# Tuning a minibinder against alpha N-terminal protein methyltransferase 1

The target is alpha N-terminal protein methyltransferase 1 from Suessiales, possibly just one domain of it, and the binder had 93 residues.

Target: MGKKPHRSQKVKRPLVQPRPATLGQRVRELGQDIRGVDDSGREYRSLSELWLLQGQQRDKFYKVNENWWVKGYEGRVSLEGTMIGDEASQEDVQHSQDFLRKALEGMPDDPCSALDCGAGIGRVTKAVLLPAVAGSVTLVDQSERWLETAKKYLEHEADRCHFIHCRLETYQPSSSFDIIWIQWTLQYLTDEDVVHLLQNLSAGLTPQGVIVLKENNMSQDSFSFHMDTPGKEGRFDMTRSPKHLHVLVELAGLRVIHMELWDECSCWVLRCLSEEVPEIAPDVPGQGQ

Starting binder: SRVDEVMDEVRRFLRRRGNDNERALAVLRSRFERFDALLKNPGSTYLRLFFVADRIKRNLRSLGFSNEDIARALRYVISGHPGDIGRYDFLLR

Backbone model:
Amino acid sequence: MGKKPHRSQKVKRPLVQPRPATLGQRVRELGQDIRGVDDSGREYRSLSELWLLQGQQRDKFYKVNENWWVKGYEGRVSLEGTMIGDEASQEDVQHSQDFLRKALEGMPDDPCSALDCGAGIGRVTKAVLLPAVAGSVTLVDQSERWLETAKKYLEHEADRCHFIHCRLETYQPSSSFDIIWIQWTLQYLTDEDVVHLLQNLSAGLTPQGVIVLKENNMSQDSFSFHMDTPGKEGRFDMTRSPKHLHVLVELAGLRVIHMELWDECSCWVLRCLSEEVPEIAPDVPGQGQ
Amino acid sequence: SRVDEVMDEVRRFLRRRGNDNERALAVLRSRFERFDALLKNPGSTYLRLFFVADRIKRNLRSLGFSNEDIARALRYVISGHPGDIGRYDFLLR
Repeated sequence: MGKKPHRSQKVKRPLVQPRPATLGQRVRELGQDIRGVDDSGREYRSLSELWLLQGQQRDKFYKVNENWWVKGYEGRVSLEGTMIGDEASQEDVQHSQDFLRKALEGMPDDPCSALDCGAGIGRVTKAVLLPAVAGSVTLVDQSERWLETAKKYLEHEADRCHFIHCRLETYQPSSSFDIIWIQWTLQYLTDEDVVHLLQNLSAGLTPQGVIVLKENNMSQDSFSFHMDTPGKEGRFDMTRSPKHLHVLVELAGLRVIHMELWDECSCWVLRCLSEEVPEIAPDVPGQGQ
Repeated sequence: SRVDEVMDEVRRFLRRRGNDNERALAVLRSRFERFDALLKNPGSTYLRLFFVADRIKRNLRSLGFSNEDIARALRYVISGHPGDIGRYDFLLR
């Protein structure tokens, strides 16, 4: 009994209970239990320890990465590839086409619209999304230069493409999509902002819509924090385990329909967990219809 | 092996700088050994080679190596394998 907490209430909790933990609190609680490493071999007992010892605030984390993505454009773009090169891009596209086909199984209607979230030059838009939808693809990226390159890269499909210059941690869709594609993008976001983005994207799904997520994978139940050399090419990102990412997906109110490991990636099909009926709009409150 | 030679050179570099980090060396060796094994396996994807090489590069940058030294180390391991080394130039950027 000693230091053990006594039941604060006899055998019942009053109806006036403490408010549930905020999303920020729940994400921080997750971060207390996940161990990890960085590229120098340093071990961390928790994600919270990482941020404390690295001396980085979330704003500084995003500022370093912003500089890398905005200023590092020169020399990192090819006609068919990006950082991964043309041959690796073709391997990835082939898998993504097959995986998307699987994600669309059982979708009641043919997909009409897609969002490429963190689109870069639009290699996934061109090779995967435009062939799969009857209508249009919207590309969102924080780099104006990447989007300018994407407009040229996609010029033969320009009437089917919409380009949005926006930071992902603040992005809120103004349209609904049958397919939302997120690939190699969440690694640049904090856990809290991953959940916020996924919540915002969930609100941008059509009733039949899915989110397809493709991210780097940790084989062990831990994080791996990656940091380039300080200076002109520094960037920070985090590789999450499937278990870690699954918790974030659930915190965002999404349901995992399918997950598989392919190469160095975890690949996910997600749907909204909402209990609302897809064919009936629930935003007609108070009507006695 | 060429991986052994590279790791010996990395160890000497770190010792000259007073950076005796055996855990970092163990991580780096494991990544180089995986990279070498992927180069030997004809079923390896370019994508997997890219990710392993990228992790090696970031590892070495965090230890203070220049991009030129990193590219030289990767090229040395690649060139120990048969075939056109030029097909792997994308890994060196």

The site on the target included a largely hydrophobic patch (M83, I84, A88, W184, W262), many acidic residues (D39, E87, E91, D228, D237, D263, E264) and the basic R235. The binder faced it mainly with helices 2 and 3. All structures and rankings here came from computer prediction, with nothing measured at the bench. Each variant was built on the current lead, initially the starting binder, and compared with it.

## V27T/R34N/R58S

On helix 2, V27 grazed target G41 and R34 formed a salt bridge with target E264. On helix 3, R58 paired with target D237 and lay against D228 and the like-charged R235.

The variant ranked lower. T27 and N34 made no stable contact, while S58 touched target D228 and hydrogen-bonded to D39. Giving up salt bridges to an acidic surface probably hurt.

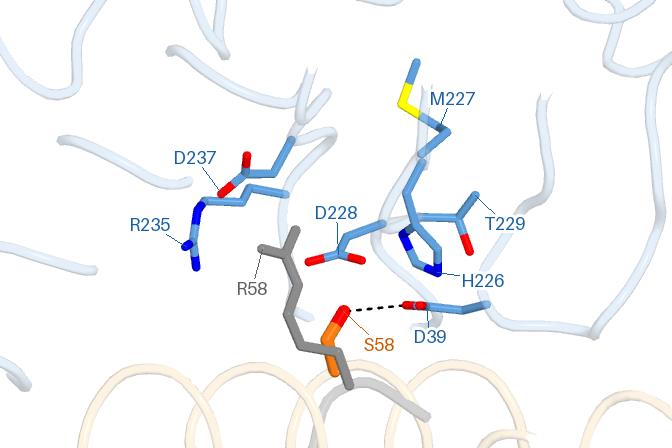
R58S near target D39, D228, R235 and D237, with the old side chain gray, the new one orange and target residues blue. Here and below, any dashes link polar atoms that lie close in one sampled model; some don't hold up in repeat predictions, and the text doesn't count them.

## Y46F/L47V

Early in helix 3, Y46 rested on target E87, A88 and E91, and L47 on I84, A88, W184 and W262. Both made backbone hydrogen bonds to E91.

The ranking was essentially unchanged, so the lead stayed. F46 reproduced the tyrosine's contacts and V47 lost only target I84, suggesting that neither the hydroxyl nor the longer chain was essential.

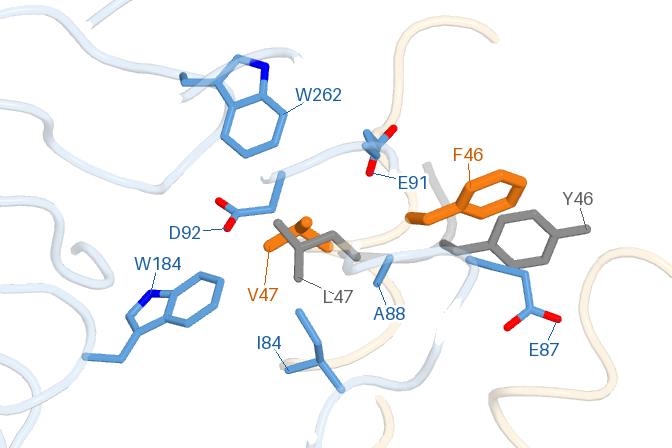
L47V and Y46F among target I84, E87, A88, E91, W184 and W262.

## G86S/F90Q

Both positions were on helix 5, where G86 had no lasting target contact and F90 only brushed target I84.

This pair ranked lower. S86 stayed off the target and Q90 barely reached it. Binder R87 gained a salt bridge to target E87, while binder Y46 stopped packing against E91. These shifts offered no clear explanation.

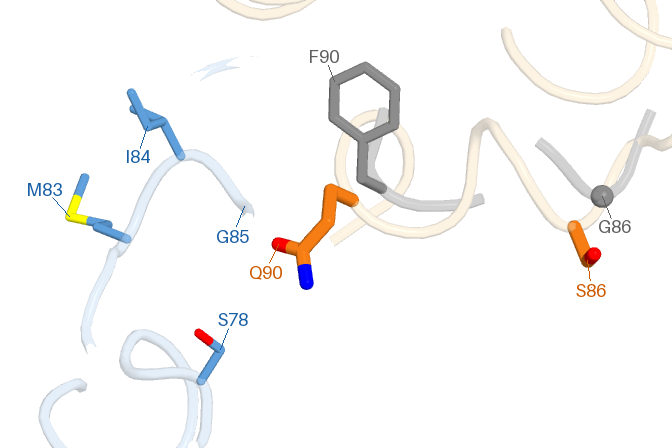
F90Q and G86S near target M83, I84 and G85.

## L47Y/F51M/D54E

Along helix 3, L47 sat in the hydrophobic patch, F51 lay against target W184 and N216, and D54 paired with target R235.

The variant ranked far lower, and the model could not place it with confidence. Tyrosine may have been too bulky at 47, but the three mutations could not be separated.

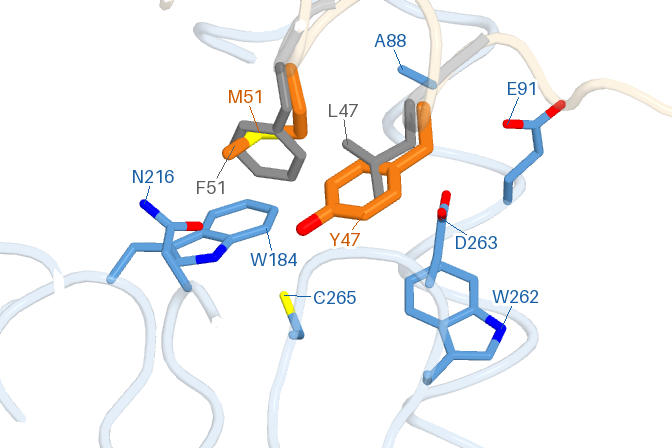
L47Y and F51M with target A88, E91, W184, N216 and W262.

## R23K/T45V

R23 on helix 2 touched target G41. T45, in the loop before helix 3, contacted target E91 and hydrogen-bonded to D263.

This variant also ranked far lower, without a reliable binding pose. Valine matches threonine's shape but lacks its hydroxyl, so losing the bond to D263 was a plausible cause.

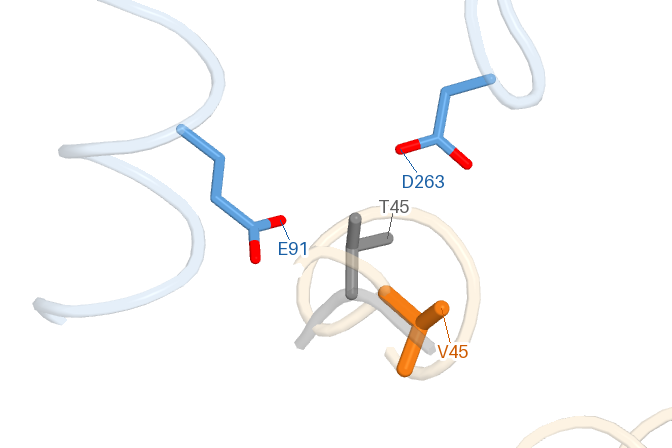
T45V beside target E91 and D263.

## R34K/F51R

R34 supplied a salt bridge to target E264, and F51 covered target W184 and N216.

The result ranked far below the lead. K34 kept the bridge, and R51 still touched W184 while hydrogen-bonding to target N216 and the D263 backbone. The likelier problem was a charge at the hydrophobic patch, where new hydrogen bonds may not repay the cost of shedding water.

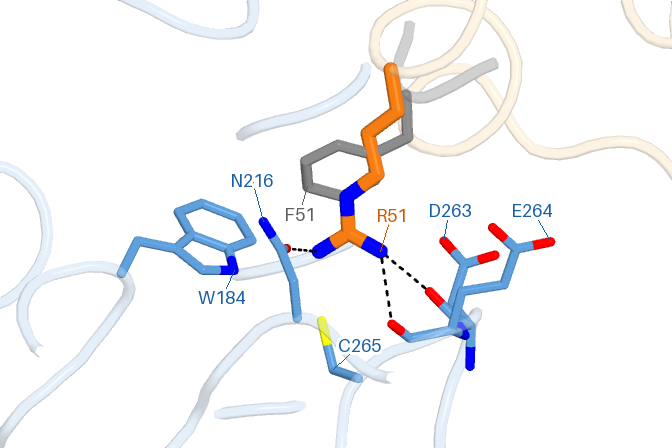
F51R near target W184, N216 and D263.

## R23K/Y46F/R48G

R23 touched target G41, and Y46 rested on target E87, A88 and E91. R48, on helix 3, formed salt bridges with target D263 and E264.

The variant ranked higher and became the current lead. K23 and F46 kept their predecessors' contacts, while G48 hardly reached the acidic pair. Binder F51 gained packing against target C265, and binder V52 against E264. Removing the long arginine may have let the helix settle closer, although no variant tested R48G alone. The tolerance of K23 here also pointed to T45V as the earlier problem.

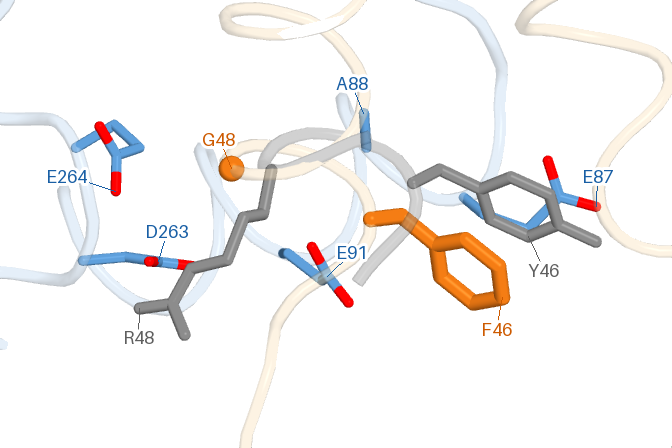
Y46F and R48G with target E87, A88, E91, D263 and E264.

## F46Y/L47V

In the new lead, F46 lay on target E87, A88 and E91, and L47 on A88, W184 and W262.

This variant ranked higher still and took over as the current lead. Both replacements kept the same partners, and binder F51 lost target C265, so the contacts did not account for the gain. L47V had earlier been part of a neutral pair, so any benefit may depend on its neighbors.

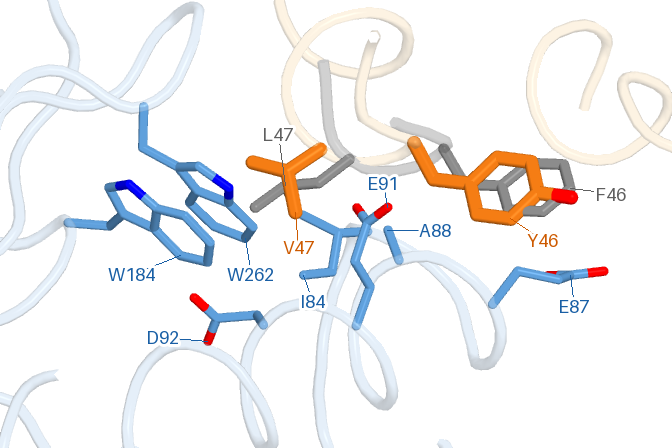
L47V and F46Y against target E87, A88, E91, W184 and W262.

## S30A/N59Q

S30 on helix 2 hydrogen-bonded to target Q220, while N59 on helix 3 just reached target D39.

The variant ranked about level with the lead and was not kept. A30 lost its contact, whereas the longer Q59 packed against D39 and hydrogen-bonded to its backbone. Both interactions may simply have been minor.

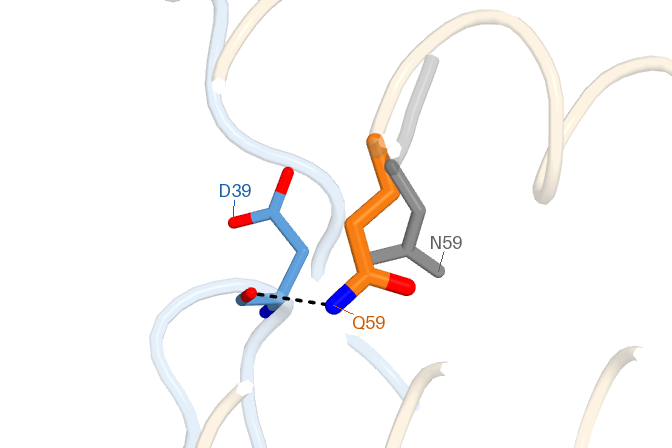
N59Q next to target D39.

## A24F/R58D/N59H

A24 on helix 2 sat against target S40. R58 lay on target D228 and paired with D237, and N59 grazed target D39.

The ranking fell far below the lead's. F24 contacted D39 instead, and H59 made no stable contact. D58 paired with target R235 but sat near the like-charged D228. That repulsion and the lost arginine bridge may have hurt, even though binder R55 picked up target D228 and D237.

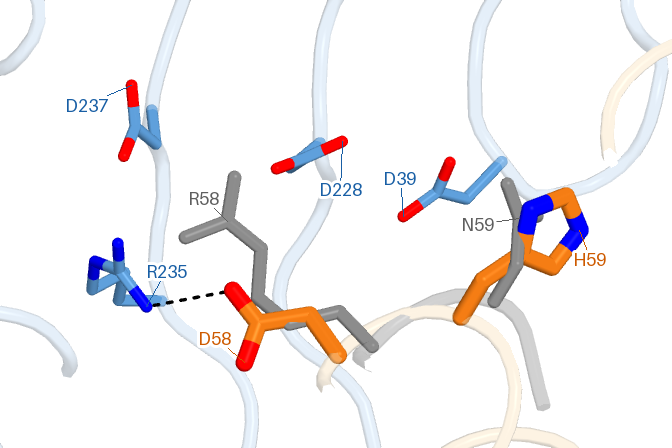
R58D and N59H among target D39, D228, R235 and D237.

## V27L/Y46F/F51L

V27 lightly touched target V37 through D39, G41 and H226. Y46 lay on target E87, A88 and E91, and F51 on W184 and E264.

The variant ranked much the same, leaving the lead in place. L27 packed against D39 and H226, F46 lost its packing with E91 but kept the backbone bond, and L51 retained E264 without W184. These hydrophobic swaps seemed to be tolerated together.

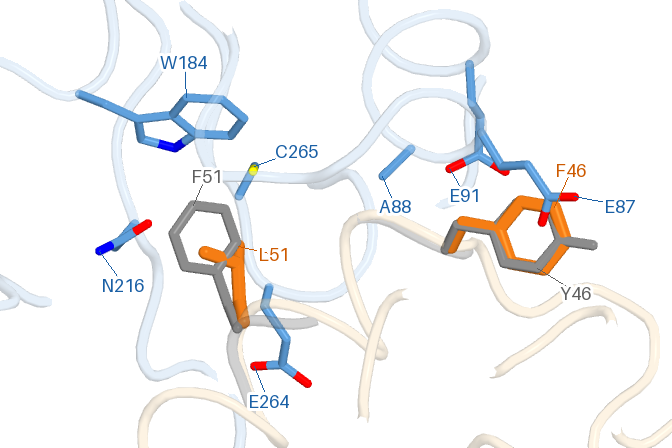
Y46F and F51L with target E87, A88, E91, W184 and E264.

## F51L/N59Q

F51 rested on target W184 and E264, with N59 at the edge of target D39.

Again the ranking held steady, and the lead remained. L51 contacted target N216 and E264, and Q59 bonded to the D39 backbone. Position 51 apparently did not need an aromatic ring.

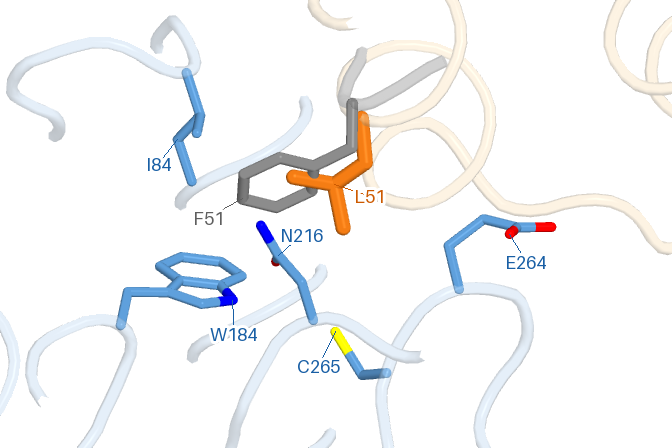
F51L near target W184, N216 and E264.

## V27D/Y46H/R93L

V27 skimmed the target around D38 and D39, and Y46 covered target E87, A88 and E91. The C-terminal R93 formed a salt bridge with target E87.

This combination ranked far lower. H46 kept its packing and added hydrogen bonds to E87 and E91, but D27 only brushed target V37, L93 lost contact, and binder F90 left target E87. The missing bridge, the added negative charge and the more polar ring could each have contributed.

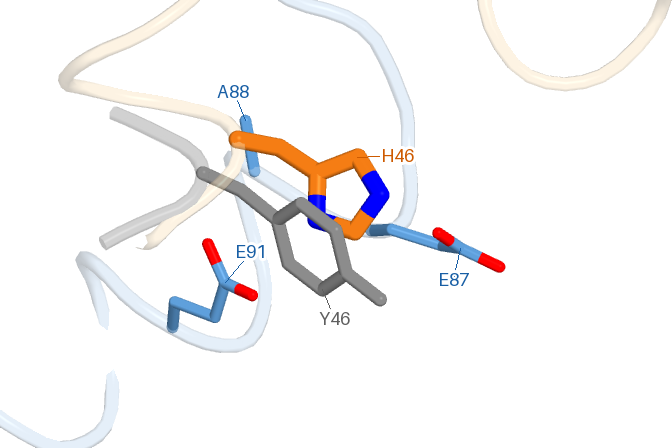
Y46H against target E87, A88 and E91.

## S30Y/V47H

S30 hydrogen-bonded to target Q220. V47 sat against target A88, W184 and W262, with its backbone bonded to E91.

The variant ranked lower. Y30 spread over target M218, Q220 and H226 and bonded to the S219 backbone, but H47 kept only W184. Binder F51 lost target W184, and binder R58 its packing against D237. A polar ring at 47 probably disturbed the center of the interface.

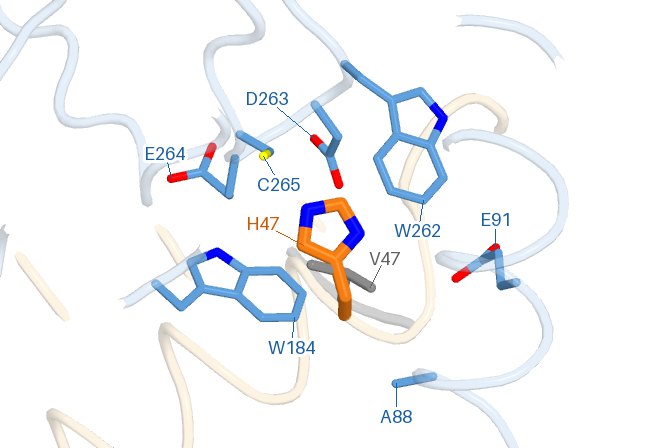
V47H near target A88, E91, W184 and W262.

## The final design and what the target favors

The best design came from the F46Y/L47V step and differed from the start by R23K/L47V/R48G. It ranked far higher than the starting binder, with a confidently predicted interface.

Final binder: SRVDEVMDEVRRFLRRRGNDNEKALAVLRSRFERFDALLKNPGSTYVGLFFVADRIKRNLRSLGFSNEDIARALRYVISGHPGDIGRYDFLLR

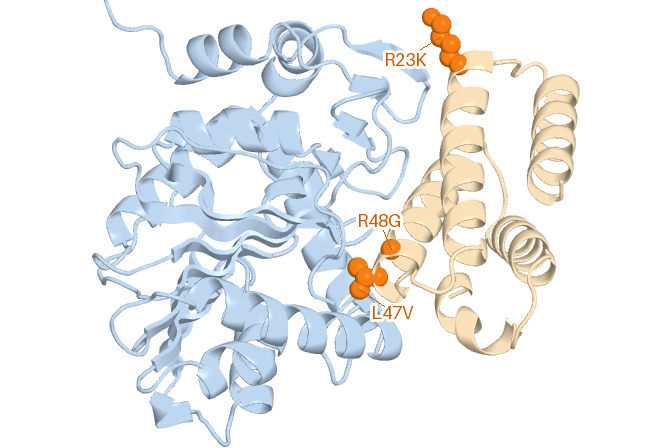
The final complex, with the target pale blue, the binder pale orange and side chains that differ from the start as orange spheres.

The predictions favor a hydrophobic center on binder helix 3: tyrosine or phenylalanine at 46, valine or leucine at 47 against target W184 and W262, and phenylalanine or leucine at 51. F50, never varied, covered target M83 and I84. Glycine at 48 accompanied a gain despite removing salt bridges.

Around that center, they favor keeping binder T45 for target D263 and positive side chains at 34, 58 and 93 for target E264, D237 and E87. Binder R31, D54 and R55 also paired with target D228, R235 and E264, respectively.

The changes to avoid appear to be polar rings at 46 or 47, a charge at 51, loss of the hydroxyl at 45, and acids at 27 or 58. Each was tested alongside other mutations, so these remain inferences.